The binder covers a patch of beta strands and adjoining loops on the BIG2 domain of YjdB, an uncharacterized protein from Bacillus subtilis. A tryptophan and a phenylalanine lie exposed there, among polar and charged neighbors that include an arginine and a lysine.

Target sequence: VKNISISPTHVIKIQDYNLPLKVGETYSVKNNSATRYWTDNQKVAEVDQNGLVTAKSKGKATITLFKGTAVFGKVYVTV

The starting design is a helical minibinder of 80 residues: SSSFEVSPEMARMIRRKARRMAKKVGVSKELQNMFGAVALSQVKDHGSLDILKKENLRKLLKNFLEQKAGEYAAKVDLLF

Folding the sequences together gives this model.
């Protein structure tokens, strides 16, 4: 009950995690509750509107998942 | 020993400052609120208010809008 996205108080946030990627690698951070995605460092890792992350160059980027206007979760990418 | 915490009062100030900058650009209230949340998240992640310096906040806003403008334009195109 407590370790998945469905709970009595409704899921407010997913568990943040680290995501190591190699240049050119893609990975989906899609979550059914997330409405939008954002990267703070597009030169290192891009994310599309569907949650697909593409690693572009060495460095660090944080992908933010939104539920509406609230931060729902974060994924810490290292390339 | 050294911990950085964001009080509710500080969180309101951070969101307000970010929302005001986004409002001046003319984006929707939804985008203003989202950017407020982004700024607060950045302060919490970095443990520092440096992102609120005007130039840093402008750079953050530019990056945010570069990624969200297409979604707004596509949404308008979908409706018409």
């Amino acid at each position: 009950v407590k370790n998945i996205s469905i709970s009595p108080t409704h899921v407010i946030k997913i568990q943040d995690y680290n995501l190591p990627l190699k240049v050119g690698e893609t990975y989906s951070v899609k979550n059914n509750s997330a409405t939008r995605y954002w990267t703070d460092n597009q030169k290192v890792a891009e994310v599309d509107q569907n949650g697909l992350v593409t690693a572009k160059s060495k460095g660090k980027a944080t992908i933010t998942l939104f539920k509406g206007t609230a931060v729902f979760g974060k994924v810490y990418v290292t390339v | 020993s050294s911990s950085f915490e964001v009080s509710p009062e500080m969180a309101r100030m951070i969101r307000r400052k970010a929302r005001r900058m986004a409002k001046k650009v003319g984006v929707s209230k939804e985008l203003q609120n989202m950017f407020g949340a982004v700024a607060l998240s950045q302060v919490k992640d970095h443990g520092s208010l440096d992102i609120l310096k005007k130039e840093n906040l402008r750079k953050l806003l530019k990056n945010f809008l570069e990624q969200k403008a297409g979604e707004y334009a596509a949404k308008v195109d979908l409706l018409f």

All structures and binding outcomes here are predictions, with no experimental measurements behind them.

The binder meets the target with helices 2 and 3. Its Met34, Val38, Leu60 and Phe64 rest against the surface around target Trp38 and Phe66. Binder Glu30 and Glu71 form salt bridges with target Arg36, and binder Asp45 forms one with target Lys74. Each mutant is built on, and compared with, the best design so far, called the current lead.

The first mutant is Asp45Trp, in helix 2, where the aspartate lies against target Lys74 and pairs with its charge. Against the target, this variant is predicted to perform worse than the starting design. It has no reliable bound position, so its contacts cannot be read. A likely reason is that tryptophan removes the negative charge and puts a bulky ring in its place.

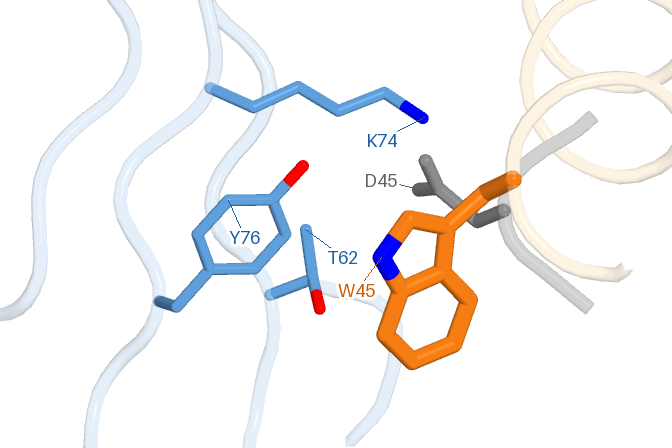
Asp45Trp near target Thr62, Lys74 and Tyr76, with the old side chain in gray, the new one in orange and target residues in blue. Each close-up shows one of several predicted models, with close polar atoms joined by dashes; the text counts only contacts that most of the models share.

Lys44Arg changes the neighboring helix 2 residue, which has no lasting contact with the target. With it, the binder is expected to bind more tightly. The arginine keeps the positive charge and makes no stable contact either, while binder Asn63 loses a hydrogen bond to target Gln42. The contacts do not explain the gain. Lys44Arg joins the current lead.

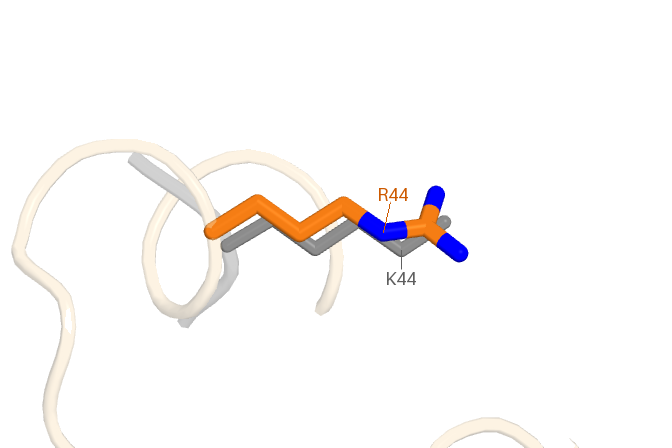
Lys44Arg, with no target residue near enough to be drawn.

Ser41Asp replaces a helix 2 serine that hydrogen bonds to target Lys74. Set against the current lead, this mutant is a weaker binder in the prediction. The aspartate forms a salt bridge with Lys74 and touches target Val71. Elsewhere, binder Ala37 and Gln42 gain packing, but binder Glu30, Asn33 and Met34 all lose touch with target Thr69. The helix may settle differently, at a cost the new charge pair does not repay.

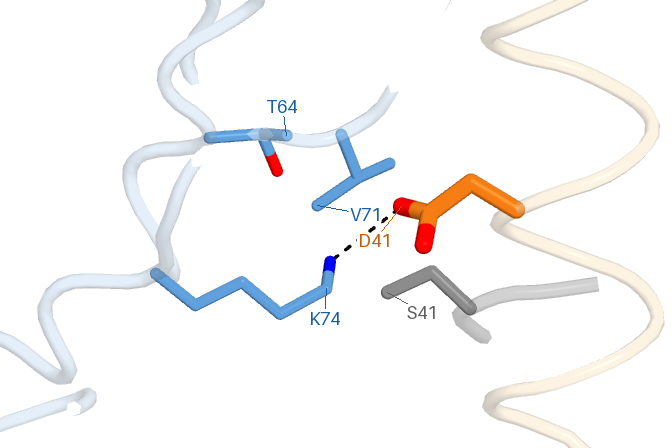
Ser41Asp with target Thr64, Val71 and Lys74.

Asp45Glu lengthens an acid that, in the current lead, pairs with target Lys74 and both touches and hydrogen bonds to target Tyr76. The variant is computed to perform far worse than the current lead, and no dependable complex emerges. Since the charge is unchanged, side-chain length probably matters here.

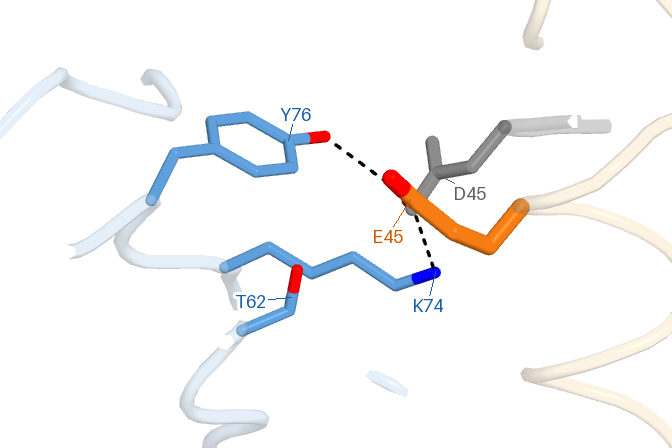
Asp45Glu with target Thr62, Lys74 and Tyr76.

In helix 3, Asn63Asp alters a residue that lies against target Trp38 and hydrogen bonds to it. With this change, the binder is expected to bind far less tightly, and its placement becomes uncertain. Aspartate has nearly the shape of asparagine, but its side chain cannot donate a hydrogen bond, and its charge may be unwelcome near target Asp40.

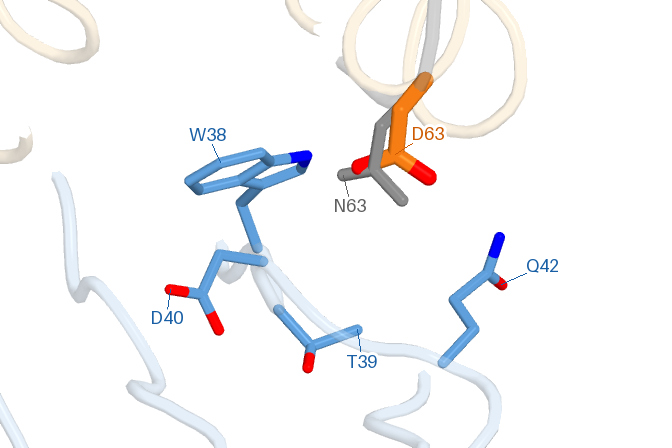
Asn63Asp with target Trp38, Thr39, Asp40 and Gln42.

The next mutant combines Glu30Gln, Asn63Ser and Glu66Asn. Binder Glu30, in helix 2, pairs with target Arg36 and touches target Thr69. In helix 3, Asn63 meets target Trp38, and Glu66 just grazes target Gln42. Compared with the current lead, this is predicted to be a far weaker binder, with no trustworthy bound arrangement. Removing the charge at 30 or shortening the side chain at 63 could each contribute, but the effects cannot be separated.

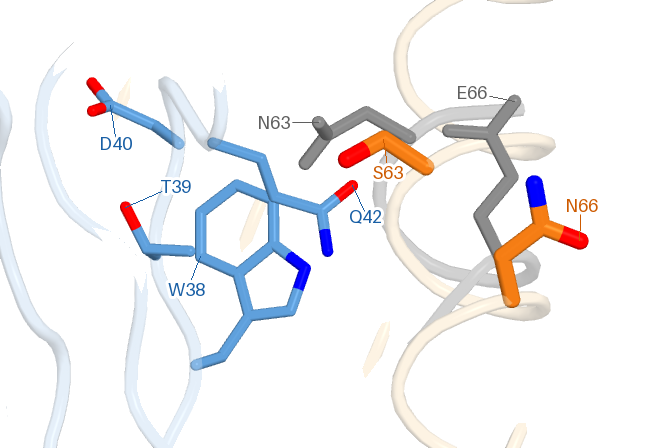
Asn63Ser and Glu66Asn with target Trp38, Thr39, Asp40 and Gln42.

Asp45Glu now comes with His46Lys in helix 2 and Lys62Arg in helix 3. Of the old residues, only Asp45 steadily engages the target, at Lys74 and Tyr76. The variant's modelled performance is worse than the current lead's. Glu45 keeps the aspartate's contacts, and Lys46 brushes target Asp40. Binder Ala37 and Ser41 gain contacts, but binder Glu30 loses its salt bridge to target Arg36 and, along with Asn33, leaves target Thr69. The longer acid may keep its partners only by displacing helix 2.

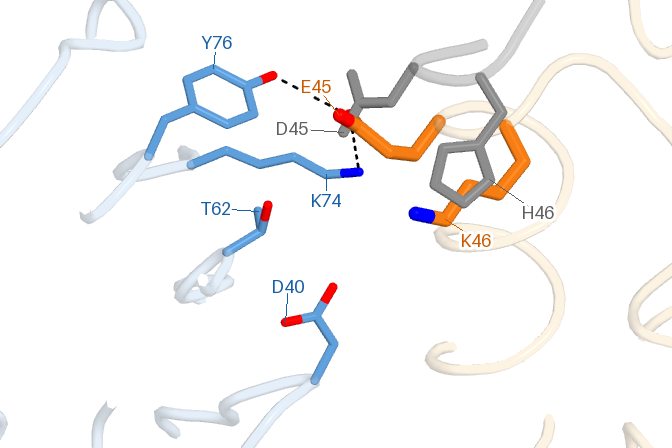
Asp45Glu and His46Lys with target Asp40, Thr62, Lys74 and Tyr76.

Another mutant joins Asp45Glu, at the same Lys74 and Tyr76 site on the target, to Lys24Ala in helix 1 and Ile51Val in a loop, both positions without regular target contact. The binder is expected to bind less tightly. Ala24 and Val51 stay off the interface, and Glu45 retains the salt bridge and hydrogen bond but no longer packs against Tyr76. The other gains and losses along helix 2 match the previous mutant's, which points to the shared glutamate as their cause. The current lead still carries only Lys44Arg.

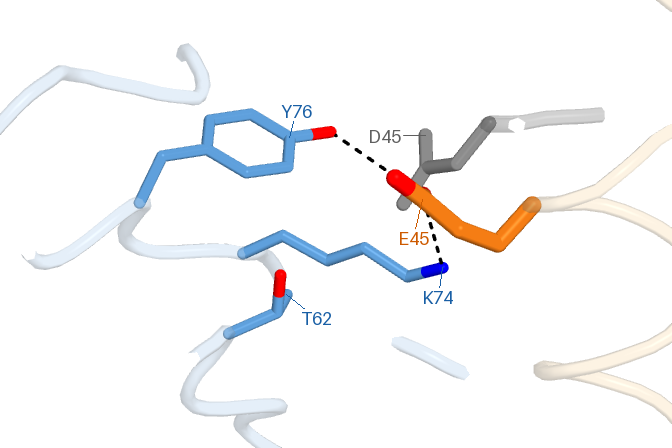
Asp45Glu beside target Thr62, Lys74 and Tyr76.

Asn63Tyr puts an aromatic ring in place of the small amide that bonds to target Trp38. Set against the current lead, the mutant is a far weaker binder by computation, and it cannot be placed with confidence. Tyrosine is probably too large for this spot. Together with Asn63Asp, this suggests that both size and hydrogen bonding count here.

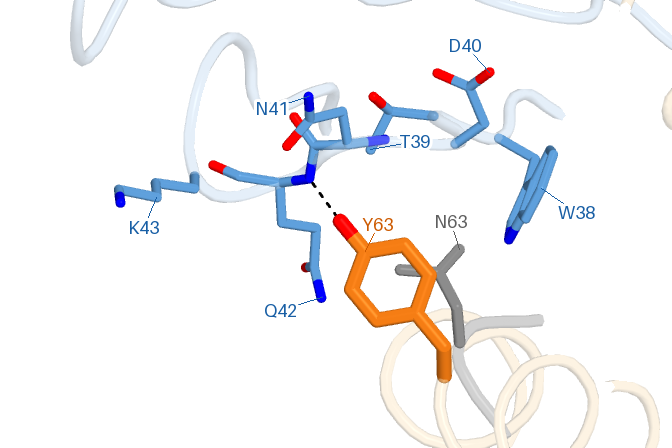
Asn63Tyr with target residues Trp38 through Lys43.

Met34Tyr, Asn63Tyr and Lys68Met are made together. Binder Met34, in helix 2, rests on target Arg36, Phe66 and Thr69. Binder Asn63 meets target Trp38, and Lys68, in helix 3, hydrogen bonds to the backbone of target Tyr37. The variant is predicted to perform far worse than the current lead, and its binding mode is unresolved. Asn63Tyr does comparable harm alone, so little can be concluded about the other two changes.

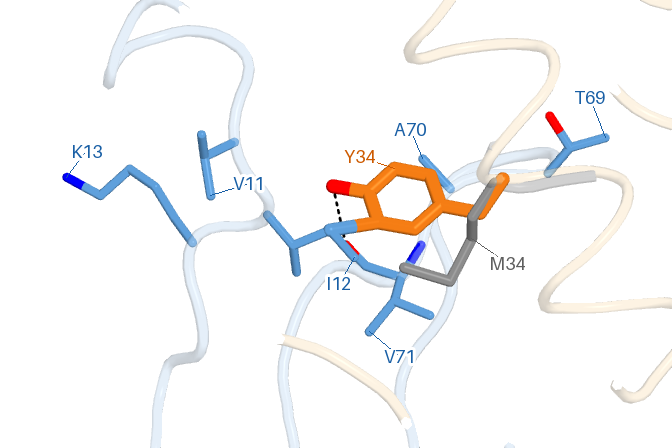
Met34Tyr, with the old binder laid onto the new pose, near target Val11, Ile12, Lys13, Thr69, Ala70 and Val71.

Lys68Phe replaces that same lysine, whose contact is the hydrogen bond to the backbone of target Tyr37. With this change, the binder is expected to bind far more tightly. The ring packs against target Arg36, Tyr37, Trp38 and Phe66, and binder Asn63 and Glu66 gain hydrogen bonds to target Gln42. A rigid, nonpolar ring likely suits this aromatic surface better than a flexible, charged chain that is costly to take out of water. Lys68Phe joins Lys44Arg in the current lead.

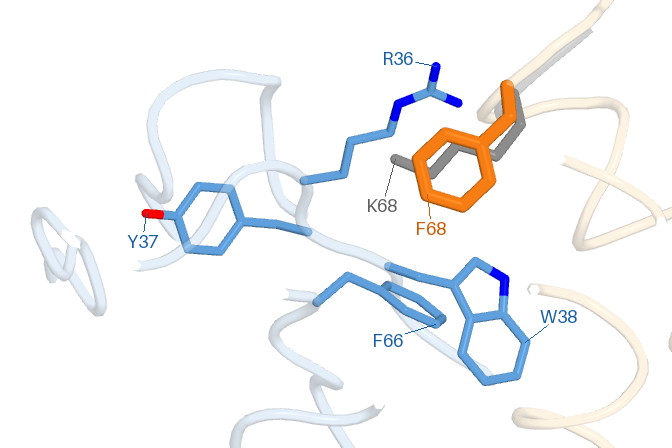
Lys68Phe with target Arg36, Tyr37, Trp38 and Phe66.

On this background, Ser41Asp again replaces the serine bonded to target Lys74. Set against the current lead, it is predicted to be a roughly equivalent binder, and it is not kept. The aspartate pairs with Lys74 and lies against both it and target Val71, while binder Gln42 loses a hydrogen bond to target Asp40. No contact with target Thr69 is lost this time, which may be why the earlier penalty disappears.

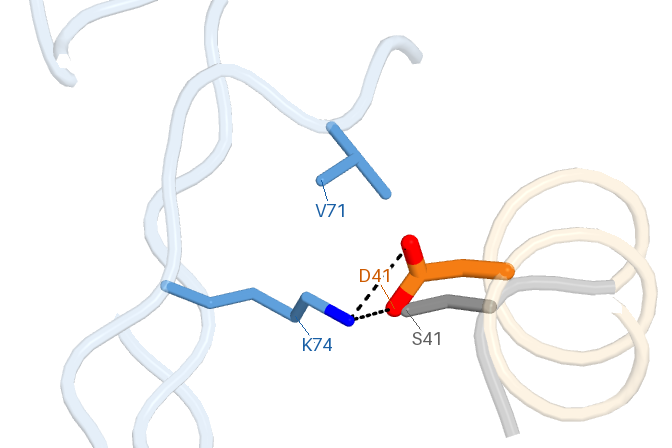
Ser41Asp with target Val71 and Lys74.

Val38Leu enlarges a helix 2 side chain that sits on target Trp38 and Phe66. The variant is computed to perform on par with the current lead, which stays unchanged. Leucine keeps both contacts and reaches target Thr64. However, binder Glu30 and Met34 let go of target Arg36, and the bond from binder Gln42 to target Asp40 breaks, so gains and losses may cancel.

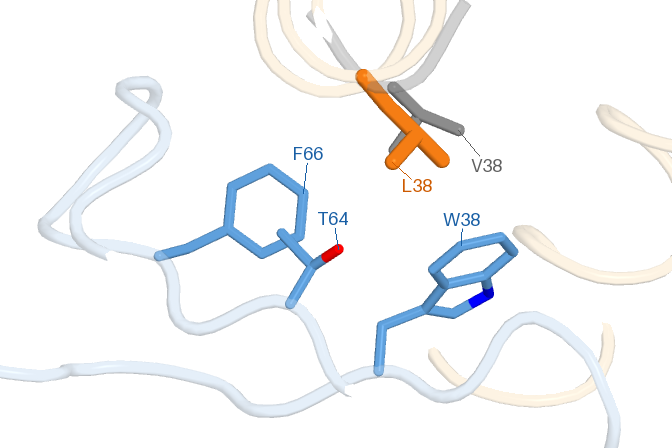
Val38Leu with target Trp38, Thr64 and Phe66.

Met10Val is now combined with Val38Leu and Ser41Asp. Binder Met10, in helix 1, has no consistent target contact, Val38 covers target Trp38 and Phe66, and Ser41 bonds to target Lys74. With these changes, the binder is expected to bind slightly more tightly. Val10 stays off the interface, Leu38 keeps the aromatic contacts, and Asp41 touches target Val71 and pairs with Lys74. Binder Asn63 gains packing against target Trp38, while binder Gln42 loses its bond to target Asp40. Neither interface change helps alone and Met10Val is never tested alone, so the small gain belongs to the set. All three are kept.

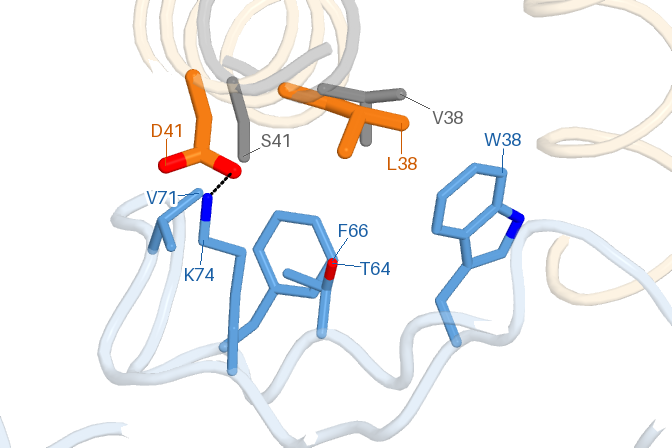
Val38Leu and Ser41Asp with target Trp38, Thr64, Phe66, Val71 and Lys74.

The best design overall carries Met10Val, Val38Leu, Ser41Asp, Lys44Arg and Lys68Phe. Its interface is modelled with confidence, and it is predicted to bind far better than the starting design.

Final sequence: SSSFEVSPEVARMIRRKARRMAKKVGVSKELQNMFGALALDQVRDHGSLDILKKENLRKLLKNFLEQFAGEYAAKVDLLF

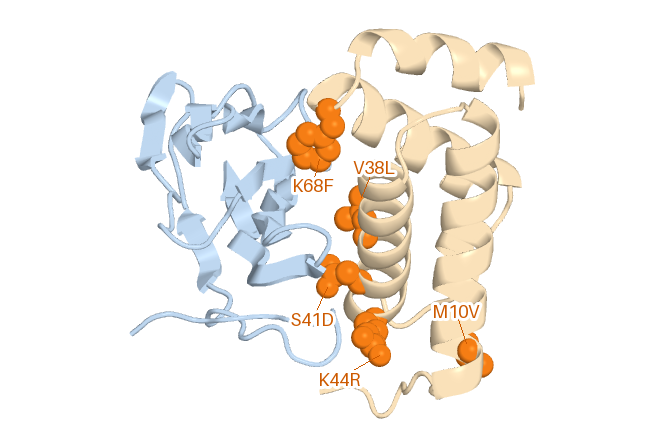
The whole final complex, with the target in pale blue, the binder in pale orange and the side chains that differ from the start as orange spheres.

Above all, the predictions favor nonpolar cover for the surface around target Trp38 and Phe66. Phenylalanine at binder position 68 gives the clearest gain, alongside Met34, Leu60 and either valine or leucine at 38. Around this core they favor closely fitted polar side chains: aspartate at 45 for target Lys74 and Tyr76, and asparagine at 63, which works with binder Glu66 and Gln67 to hydrogen bond along the target from Thr39 to Gln42. Binder Glu30 supplies an acid for target Arg36. Position 41 accepts serine or, once Phe68 is present, aspartate, and arginine is preferred to lysine at 44 for reasons the contacts do not reveal. The predictions argue against a longer or bulkier residue at 45, against an acid or a large ring at 63, and against assuming that an added salt bridge must strengthen binding.